User: The target is the small subunit of exodeoxyribonuclease 7 from Alphaproteobacteria, and the binder is an antibody Fv.

Target sequence: MNEQPVEQMDFETALAELETIVRTLEQGDEPLDRSIALYQRAETLKKHCETRLKSARERIEKITLDADGNPAGAEPFDAG

Starting design: VH: EVQLVQSGAEVKKPGSSVKVSCKASGGFFFLRTISWVRQAPGQGLEWMGAISPLYGIINYAQKFQGRVTITADESTSTAYMELSSLRSEDTAVYYCARRLPQNPSRNYWGQGTLVTVSS VL: NFMLTQPHSVSESPGKTVTISCTRSSGNIGSRPLQWYQQRPGSAPTTVIYEGNKRPSGVPDRFSGSIDSSSNSASLTISGLKTEDEADYYCQSYGSSYLYMIFGGGTKLTVL

The two are predicted to dock like this:
Amino acid sequence: MNEQPVEQMDFETALAELETIVRTLEQGDEPLDRSIALYQRAETLKKHCETRLKSARERIEKITLDADGNPAGAEPFDAG
Amino acid sequence: EVQLVQSGAEVKKPGSSVKVSCKASGGFFFLRTISWVRQAPGQGLEWMGAISPLYGIINYAQKFQGRVTITADESTSTAYMELSSLRSEDTAVYYCARRLPQNPSRNYWGQGTLVTVSS
Amino acid sequence: NFMLTQPHSVSESPGKTVTISCTRSSGNIGSRPLQWYQQRPGSAPTTVIYEGNKRPSGVPDRFSGSIDSSSNSASLTISGLKTEDEADYYCQSYGSSYLYMIFGGGTKLTVL
């Protein structure tokens, strides 16, 4: 479990923790209070990831986010 | 466990279009990379394209470029694949599969949607 | 981009061992994660091996996978064959992006 404040996390670390939270919640074994805390942290991590992606796109348009599974040659779309 | 539920079987005429849906349960749809793969009768698995809502990216197989449109609707946790200008060769079972962005090895598959193209 | 080549069919008797090959045409097979799927008639594919040699929970340990860098190939080995193992088997990897899935042509396993 990463104890680092979310605002200090780089994108890859935040995304990895977010995926871990998703897998944990999908197992369905967590007590209610723990599940609520995990959902709240996941929402914070999601916003952080969105901010980092926006910043990276503004600086390094076509190359930047293909480090760990970003698709090369993909078409952009409005993700909402 | 999270499941993918696809829309029901369809019978279509040549020249028409079909839109297959793929609903993901369990939340966090924005993280789900959704792949579309089809299988004609007696044939192998053929990748058609994929969508990553997190990165805002779509990729289409060259063979289907111009005929396939893949979309996603986060509010309903549903991905769609639309194939236009249908031919008899497009008769196939259409599958969606999902994964997390940093886990490309663990795809989970929907039940498949049979699309039959006949006059 | 590359191709993954599998034999069209293999057969073997119950209780025996079968190996299904998957050869990558160009580039290093170890450079991308390689999966094996089992597909029974009328059903969606299911993962029996991921990342070359790992089994998801629920898959019997008689299923194993390996990568051979010298022949640029992957192998799915099924020991102690059972009639329920009769299915089509596909190897799968990724091309230039992790959105682009590349499948082998599939192998029909017959258990005689």

What site does the antibody cover?

Advisor: Mainly a helical surface mixing hydrophobic and charged side chains. All structures and outcomes here are computed, not measured, with each effect drawn from comparing predicted interfaces. Numbering is sequential along each chain.

VH Phe28, Phe30 and Leu31 in CDR-H1 cover a patch including target Leu18, Val22, Leu25 and Tyr39. CDR-H2 meets target Phe11, Leu15 and Leu53, as well as the C-terminal tail around Glu75 and Phe77. CDR-H3 gathers around target Glu19. This design is our first running best.

User: What happens with VH I58W/L100D?

Advisor: The predicted loss is large. VH Ile58 has a backbone hydrogen bond to target Glu75 and rests against Phe77, while VH Leu100 lies on target Glu19. Aspartate might repel that glutamate, but the variant cannot be placed reliably, so its contacts are unknown.

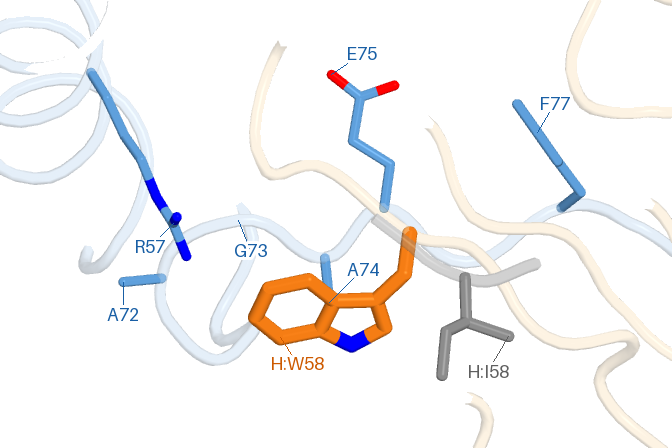
VH I58W near target Arg57, Glu75 and Phe77, with the old side chain gray, the new one orange and target residues blue. Each close-up shows one of several predicted models, with close polar atoms joined by dashes; the description keeps to bonds found in a majority of the models.

User: And VH F28Y/P101W?

Advisor: The modelled interface deteriorates sharply. VH Phe28 sits among target Val22, Leu25, Tyr39 and Ala42, and VH Pro101 touches target Glu19. A hydroxyl in a hydrophobic patch or a bulky ring in the loop could hurt, though no dependable structure emerges to show which.

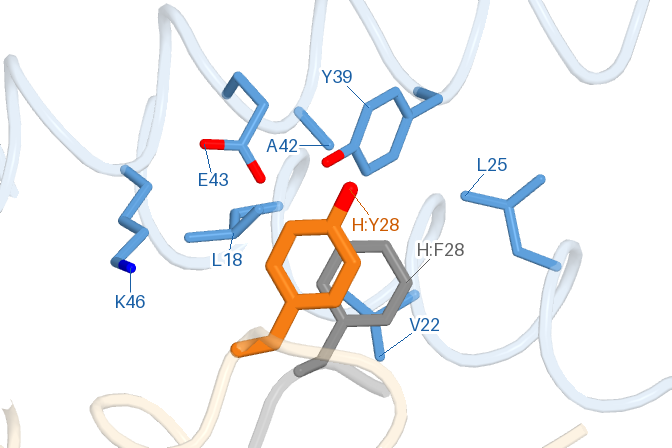
VH F28Y among target Val22, Leu25, Tyr39 and Ala42.

User: What about VH R98N with VL S96L?

Advisor: The modelled interaction gets weaker. VH Arg98 only grazes target Glu26, and neither new residue holds a contact. The antibody shifts and loses hydrogen bonds to target Glu75 and Phe77, so the effect may be indirect.

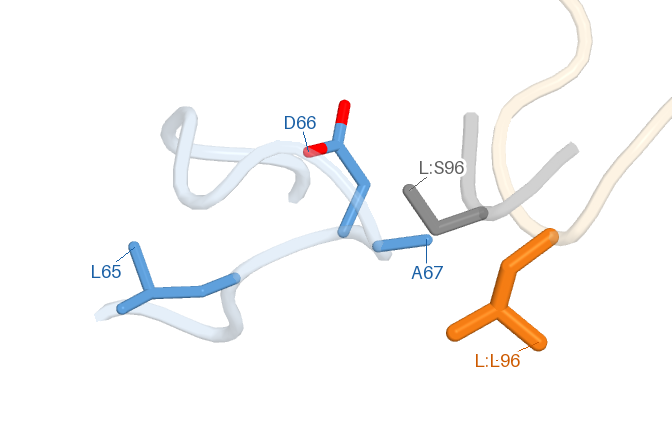
VL S96L with target Leu65, Asp66 and Ala67.

User: How does VH I58T/N103S fare?

Advisor: It is predicted to be tolerated, without gain, so the running best stays. VH Thr58 gives up the isoleucine's contacts with target Glu75 and Phe77 as the antibody shifts. VH Ser103 hydrogen-bonds to target Arg23, whereas asparagine merely brushes Glu19. These changes may offset each other.

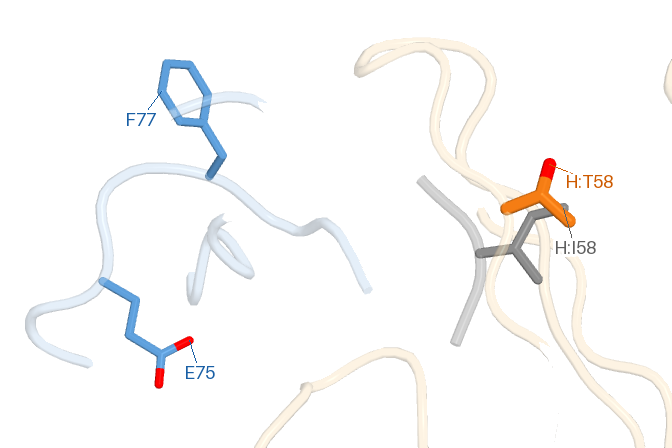
VH I58T beside target Glu75 and Phe77.

User: And VH R32Y/N103S?

Advisor: This brings a predicted gain and becomes the running best. VH Tyr32 trades arginine's salt bridge with target Glu26 for a hydrogen bond, and the small hydroxyl side chain of VH Ser103 bonds to target Glu19 and Arg23. The antibody shifts, shedding contacts with target Phe77, which suggests those are dispensable. Neither replacement is tested alone, and both carry forward.

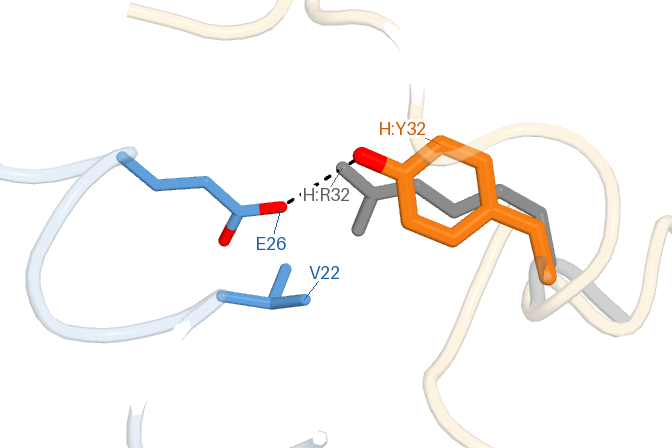
VH R32Y beside target Val22 and Glu26.

User: What does VL S31G/N53D do?

Advisor: The predicted effect is neutral, and the pair is not kept. Neither position has a lasting contact with the target before or after.

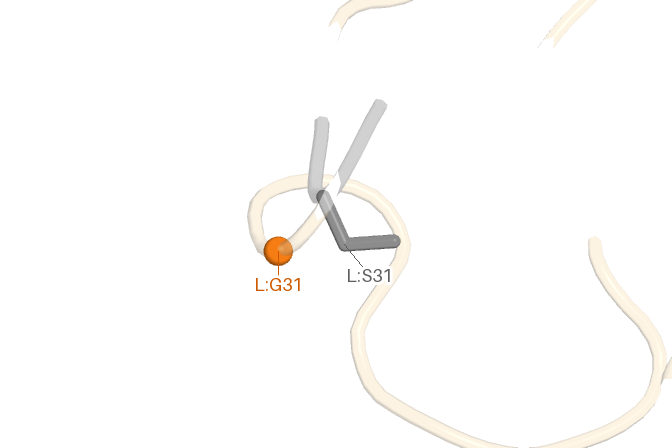
VL S31G, with no target residue near enough to draw.

User: What about VH G56E/Q102L?

Advisor: The modelled interface improves, making this the running best. VH Glu56 forms a salt bridge with target Arg57, where glycine has no stable contact. VH Leu102 keeps glutamine's packing against target Leu15 and Glu19 and its backbone hydrogen bond to Glu19, while also reaching Ala16. Charge pairing and wider hydrophobic cover could both contribute.

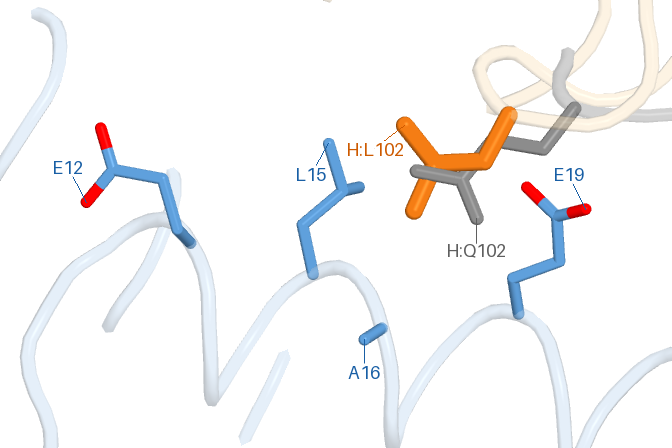
VH Q102L against target Glu12, Leu15, Ala16 and Glu19.

User: And VH L100R with VL R32K?

Advisor: That is predicted to be severely damaging. VH Leu100 rests on target Glu19 and Val22. Arginine makes salt bridges to target Glu19 and Glu26, but leaves Val22 and approaches the positive Arg23. The antibody moves, and VH Arg98 loses the salt bridge it has with target Glu26 in the running best. Those costs may outweigh the new pairings. VL position 32 stays out of contact.

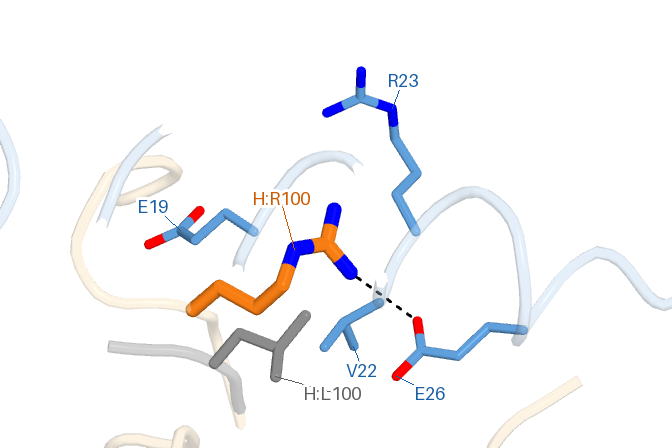
VH L100R among target Glu19, Val22, Arg23 and Glu26.

User: How about VH I57N with VL S97H?

Advisor: The modelled interaction is essentially unchanged, so the running best stands. VH Ile57 only skims target Pro76 and Phe77, and neither new residue engages the target. VH Leu100 loses touch with target Val22 at no evident cost.

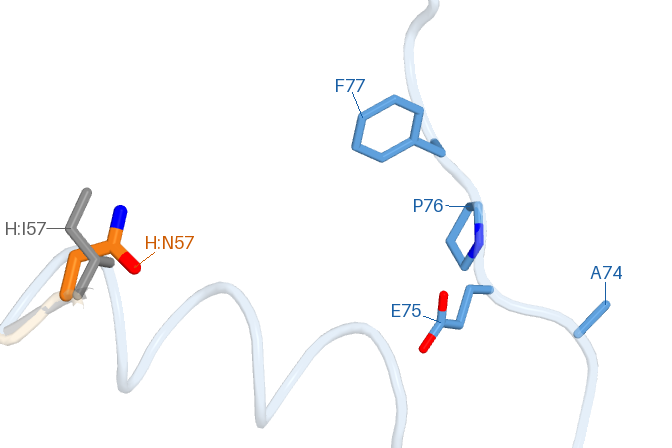
VH I57N near target Ala74, Glu75, Pro76 and Phe77.

User: What comes of VH L31A/L100D?

Advisor: A large predicted loss. VH Leu31 covers target Leu18 and Val22, and VH Leu100 covers target Glu19 and Val22. The new arrangement is too uncertain to read, but alanine would offer less hydrophobic surface and aspartate could face a like charge. Both designs containing L100D fare badly, though neither isolates it.

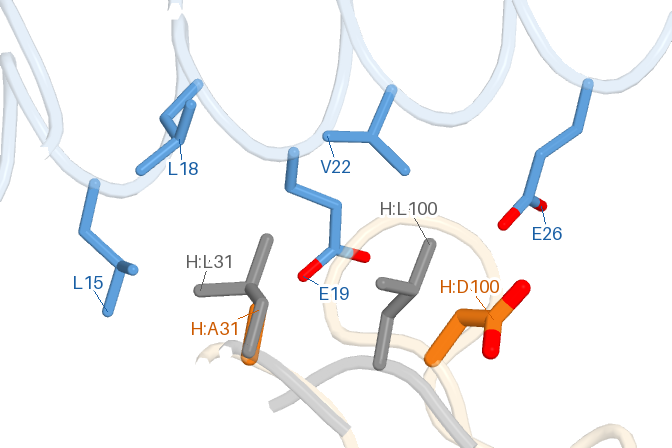
VH L31A/L100D laid onto the earlier design's pose, near target Leu18, Glu19 and Val22.

User: And VH P101V/S103D?

Advisor: The predicted effect is negative. VH Val101 gains a backbone hydrogen bond to target Glu19 but lacks proline's packing against Leu15. VH Asp103 loses serine's hydrogen bonds to target Glu19 and Arg23. A hydroxyl can both donate and accept, which may suit these oppositely charged neighbours better than a carboxylate.

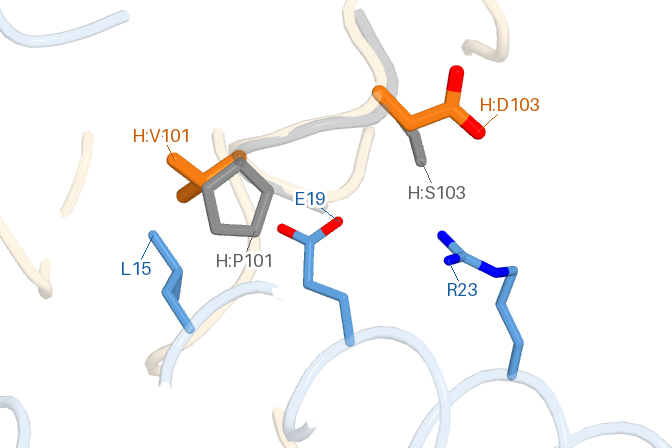
VH P101V/S103D with target Leu15, Glu19 and Arg23.

User: What about VH L102K/S103Q?

Advisor: The modelled interaction weakens. VH Lys102 retains leucine's contacts with target Leu15, Ala16 and Glu19, while VH Gln103 hardly engages target Glu19 and Arg23. Losing serine's hydrogen bonds is a plausible cause, although a charge beside hydrophobic residues may also cost something.

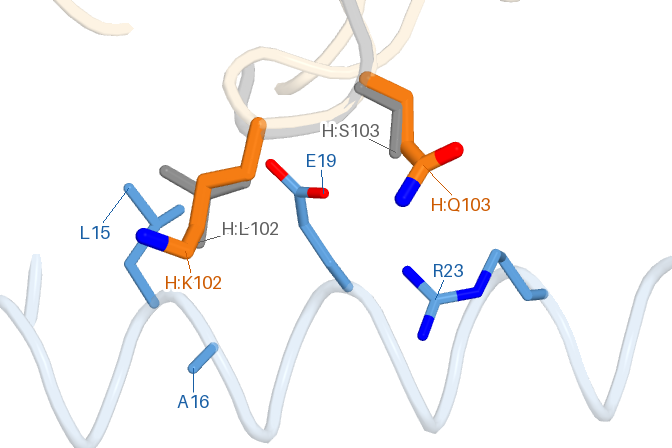
VH L102K/S103Q with target Leu15, Ala16, Glu19 and Arg23.

User: How does VH E56D/P101N do?

Advisor: The modelled interface deteriorates greatly. VH Asp56, a carbon shorter than glutamate, loses the salt bridge to target Arg57. VH Asn101 keeps contact with target Leu15 and hydrogen-bonds to Glu19, but the antibody shifts and VH Leu102 comes off target Leu15 and Ala16. Shorter reach and the loss of proline's rigidity could each matter.

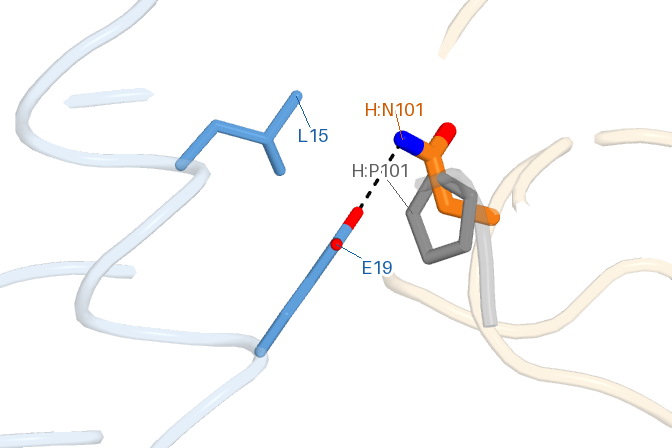
VH P101N beside target Leu15 and Glu19.

User: And VH L31I/T33V?

Advisor: The modelled interaction gets stronger, and this design becomes the running best. VH Ile31 meets target Leu18 and Val22 just as leucine does, and VH position 33 has no persistent contact either way. The antibody settles differently, but the contacts do not explain the gain.

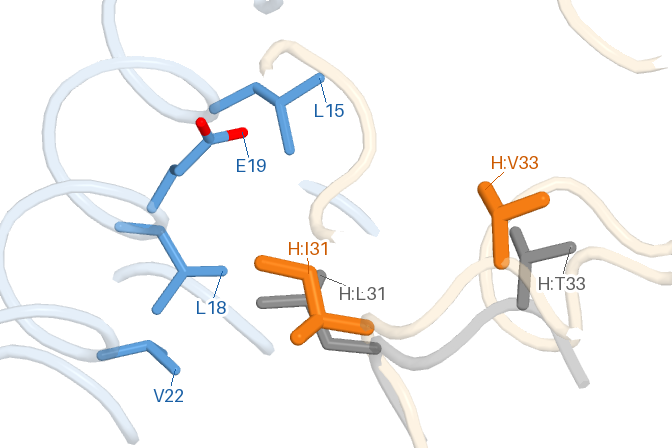
VH L31I/T33V near target Leu15, Leu18, Glu19 and Val22.

User: What does VH F30Y/N59H do?

Advisor: It is predicted to be tolerated but no better, and is not carried forward. VH Tyr30 stays against target Lys46 while losing phenylalanine's contact with Leu18 as the antibody shifts. VH position 59 has no firm contact as either residue.

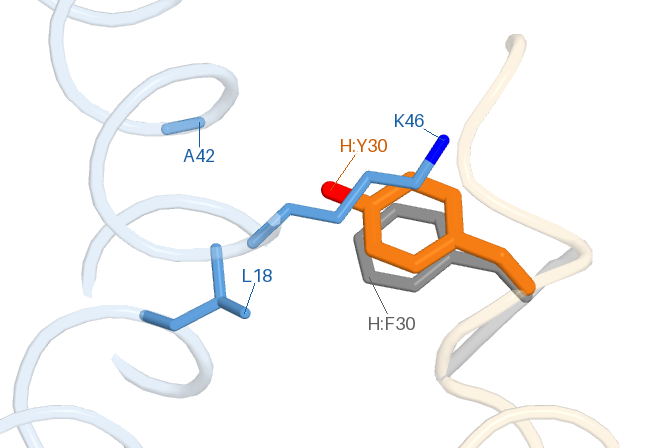
VH F30Y with target Leu18, Ala42 and Lys46.

User: And VH F30L/E56D?

Advisor: The predicted effect is strongly negative. In a shifted complex, VH Leu30 touches target Lys46 and Glu50 instead of Leu18 and Lys46, and VH Asp56 again lacks the salt bridge to target Arg57. Both E56D designs suggest that glutamate's length matters, though each includes another replacement.

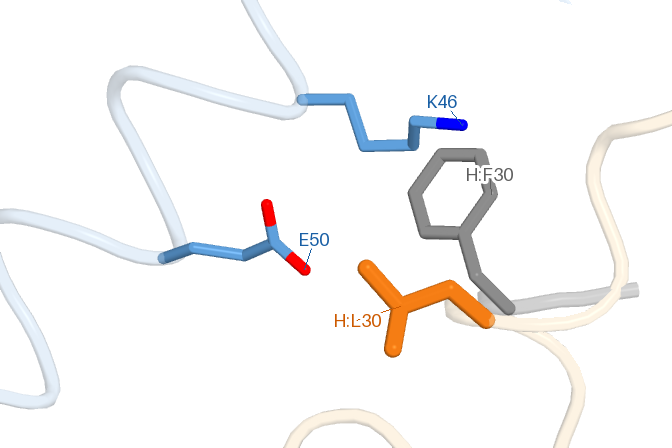
VH F30L near target Lys46 and Glu50, with the old binder laid onto the new pose.

User: What about VH F28Y/L102V?

Advisor: The modelled interaction gets much weaker. VH Tyr28 keeps target Val22 and Leu25 but exchanges Tyr39 for Glu26, and the shorter VH Val102 misses target Ala16. The antibody moves, and VH Ser103 loses its hydrogen bond to target Arg23. Poorer hydrophobic fit at either replaced position could be responsible.

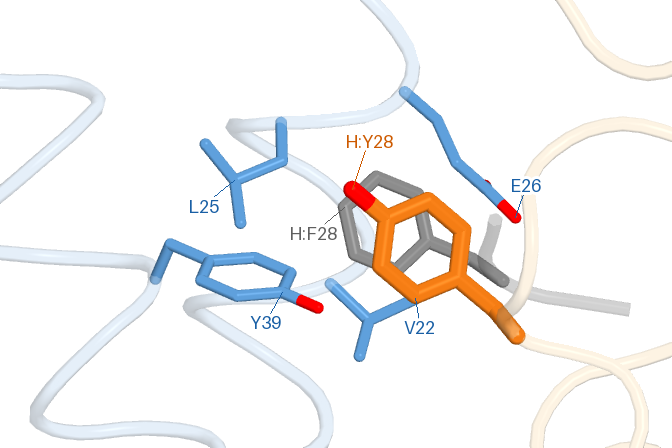
VH F28Y among target Val22, Leu25, Glu26 and Tyr39.

User: And VH N59W/P101R?

Advisor: This pair is predicted to be highly damaging. VH Trp59 gains contact with target Phe77, and VH Arg101 keeps target Leu15 while adding a salt bridge and backbone hydrogen bond to Glu19. However, the antibody shifts, breaking hydrogen bonds from VH Ser103 to target Glu19 and from VH Glu1 to target Glu26. The new contacts may come at the expense of a better overall fit.

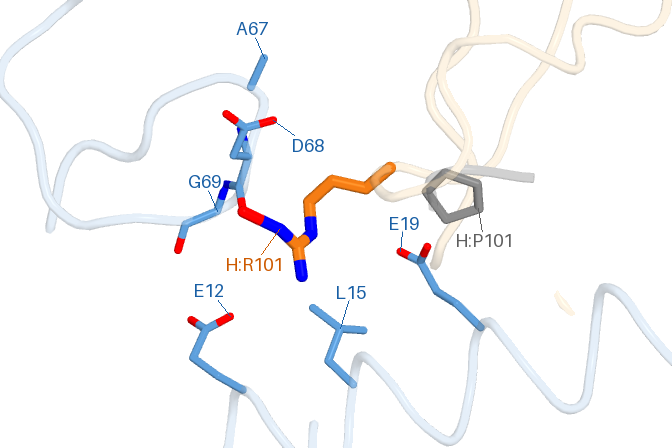
VH P101R near target Glu12, Leu15 and Glu19.

User: Which design is best overall?

Advisor: The one carrying VH L31I/R32Y/T33V/G56E/Q102L/N103S, with VL unchanged. It shows a large predicted gain over the start, and its interface is modelled with moderate confidence.

Final design: VH: EVQLVQSGAEVKKPGSSVKVSCKASGGFFFIYVISWVRQAPGQGLEWMGAISPLYEIINYAQKFQGRVTITADESTSTAYMELSSLRSEDTAVYYCARRLPLSPSRNYWGQGTLVTVSS VL: NFMLTQPHSVSESPGKTVTISCTRSSGNIGSRPLQWYQQRPGSAPTTVIYEGNKRPSGVPDRFSGSIDSSSNSASLTISGLKTEDEADYYCQSYGSSYLYMIFGGGTKLTVL

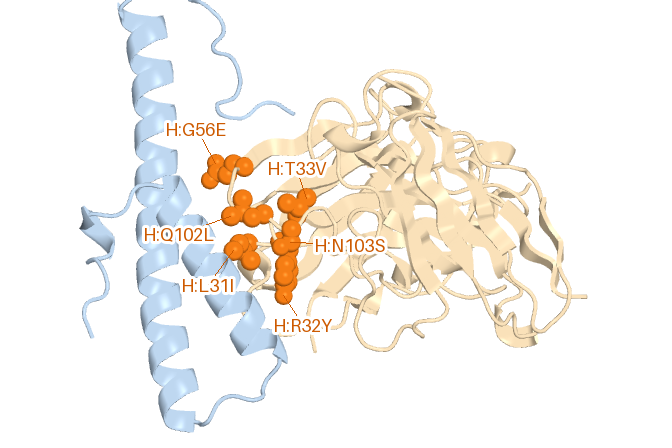
The final complex, with the target pale blue, the binder pale orange and side chains that differ from the start as orange spheres.

User: So what does this target want from a binder?

Advisor: The predictions favor hydrophobic cover of its helices, edged with well-placed polar groups, all supplied by VH. Because replacements come in pairs, individual preferences remain inferences.

For that cover, they favor phenylalanine at VH 28 against target Val22, Leu25 and Tyr39, an aromatic ring at VH 30 by target Lys46, and a branched aliphatic residue at VH 31 over target Leu18 and Val22. VH Leu54 and Tyr55 cover target Leu53, with the tyrosine also on Phe11. VH Leu100, Pro101 and Leu102 line the target helix from Leu15 to Arg23.

At the edges, they favor VH Glu56 reaching target Arg57, VH Tyr32 and Arg98 meeting target Glu26, and a small hydroxyl at VH 103 between target Glu19 and Arg23.

They disfavor designs with tyrosine at VH 28, charged residues at VH 100, replacement of VH Pro101, or shorter side chains at VH 31, 56 or 102. Contacts with the target's tail appear dispensable, and extra salt bridges to target Glu19 bring no predicted benefit when the surrounding contacts are disturbed.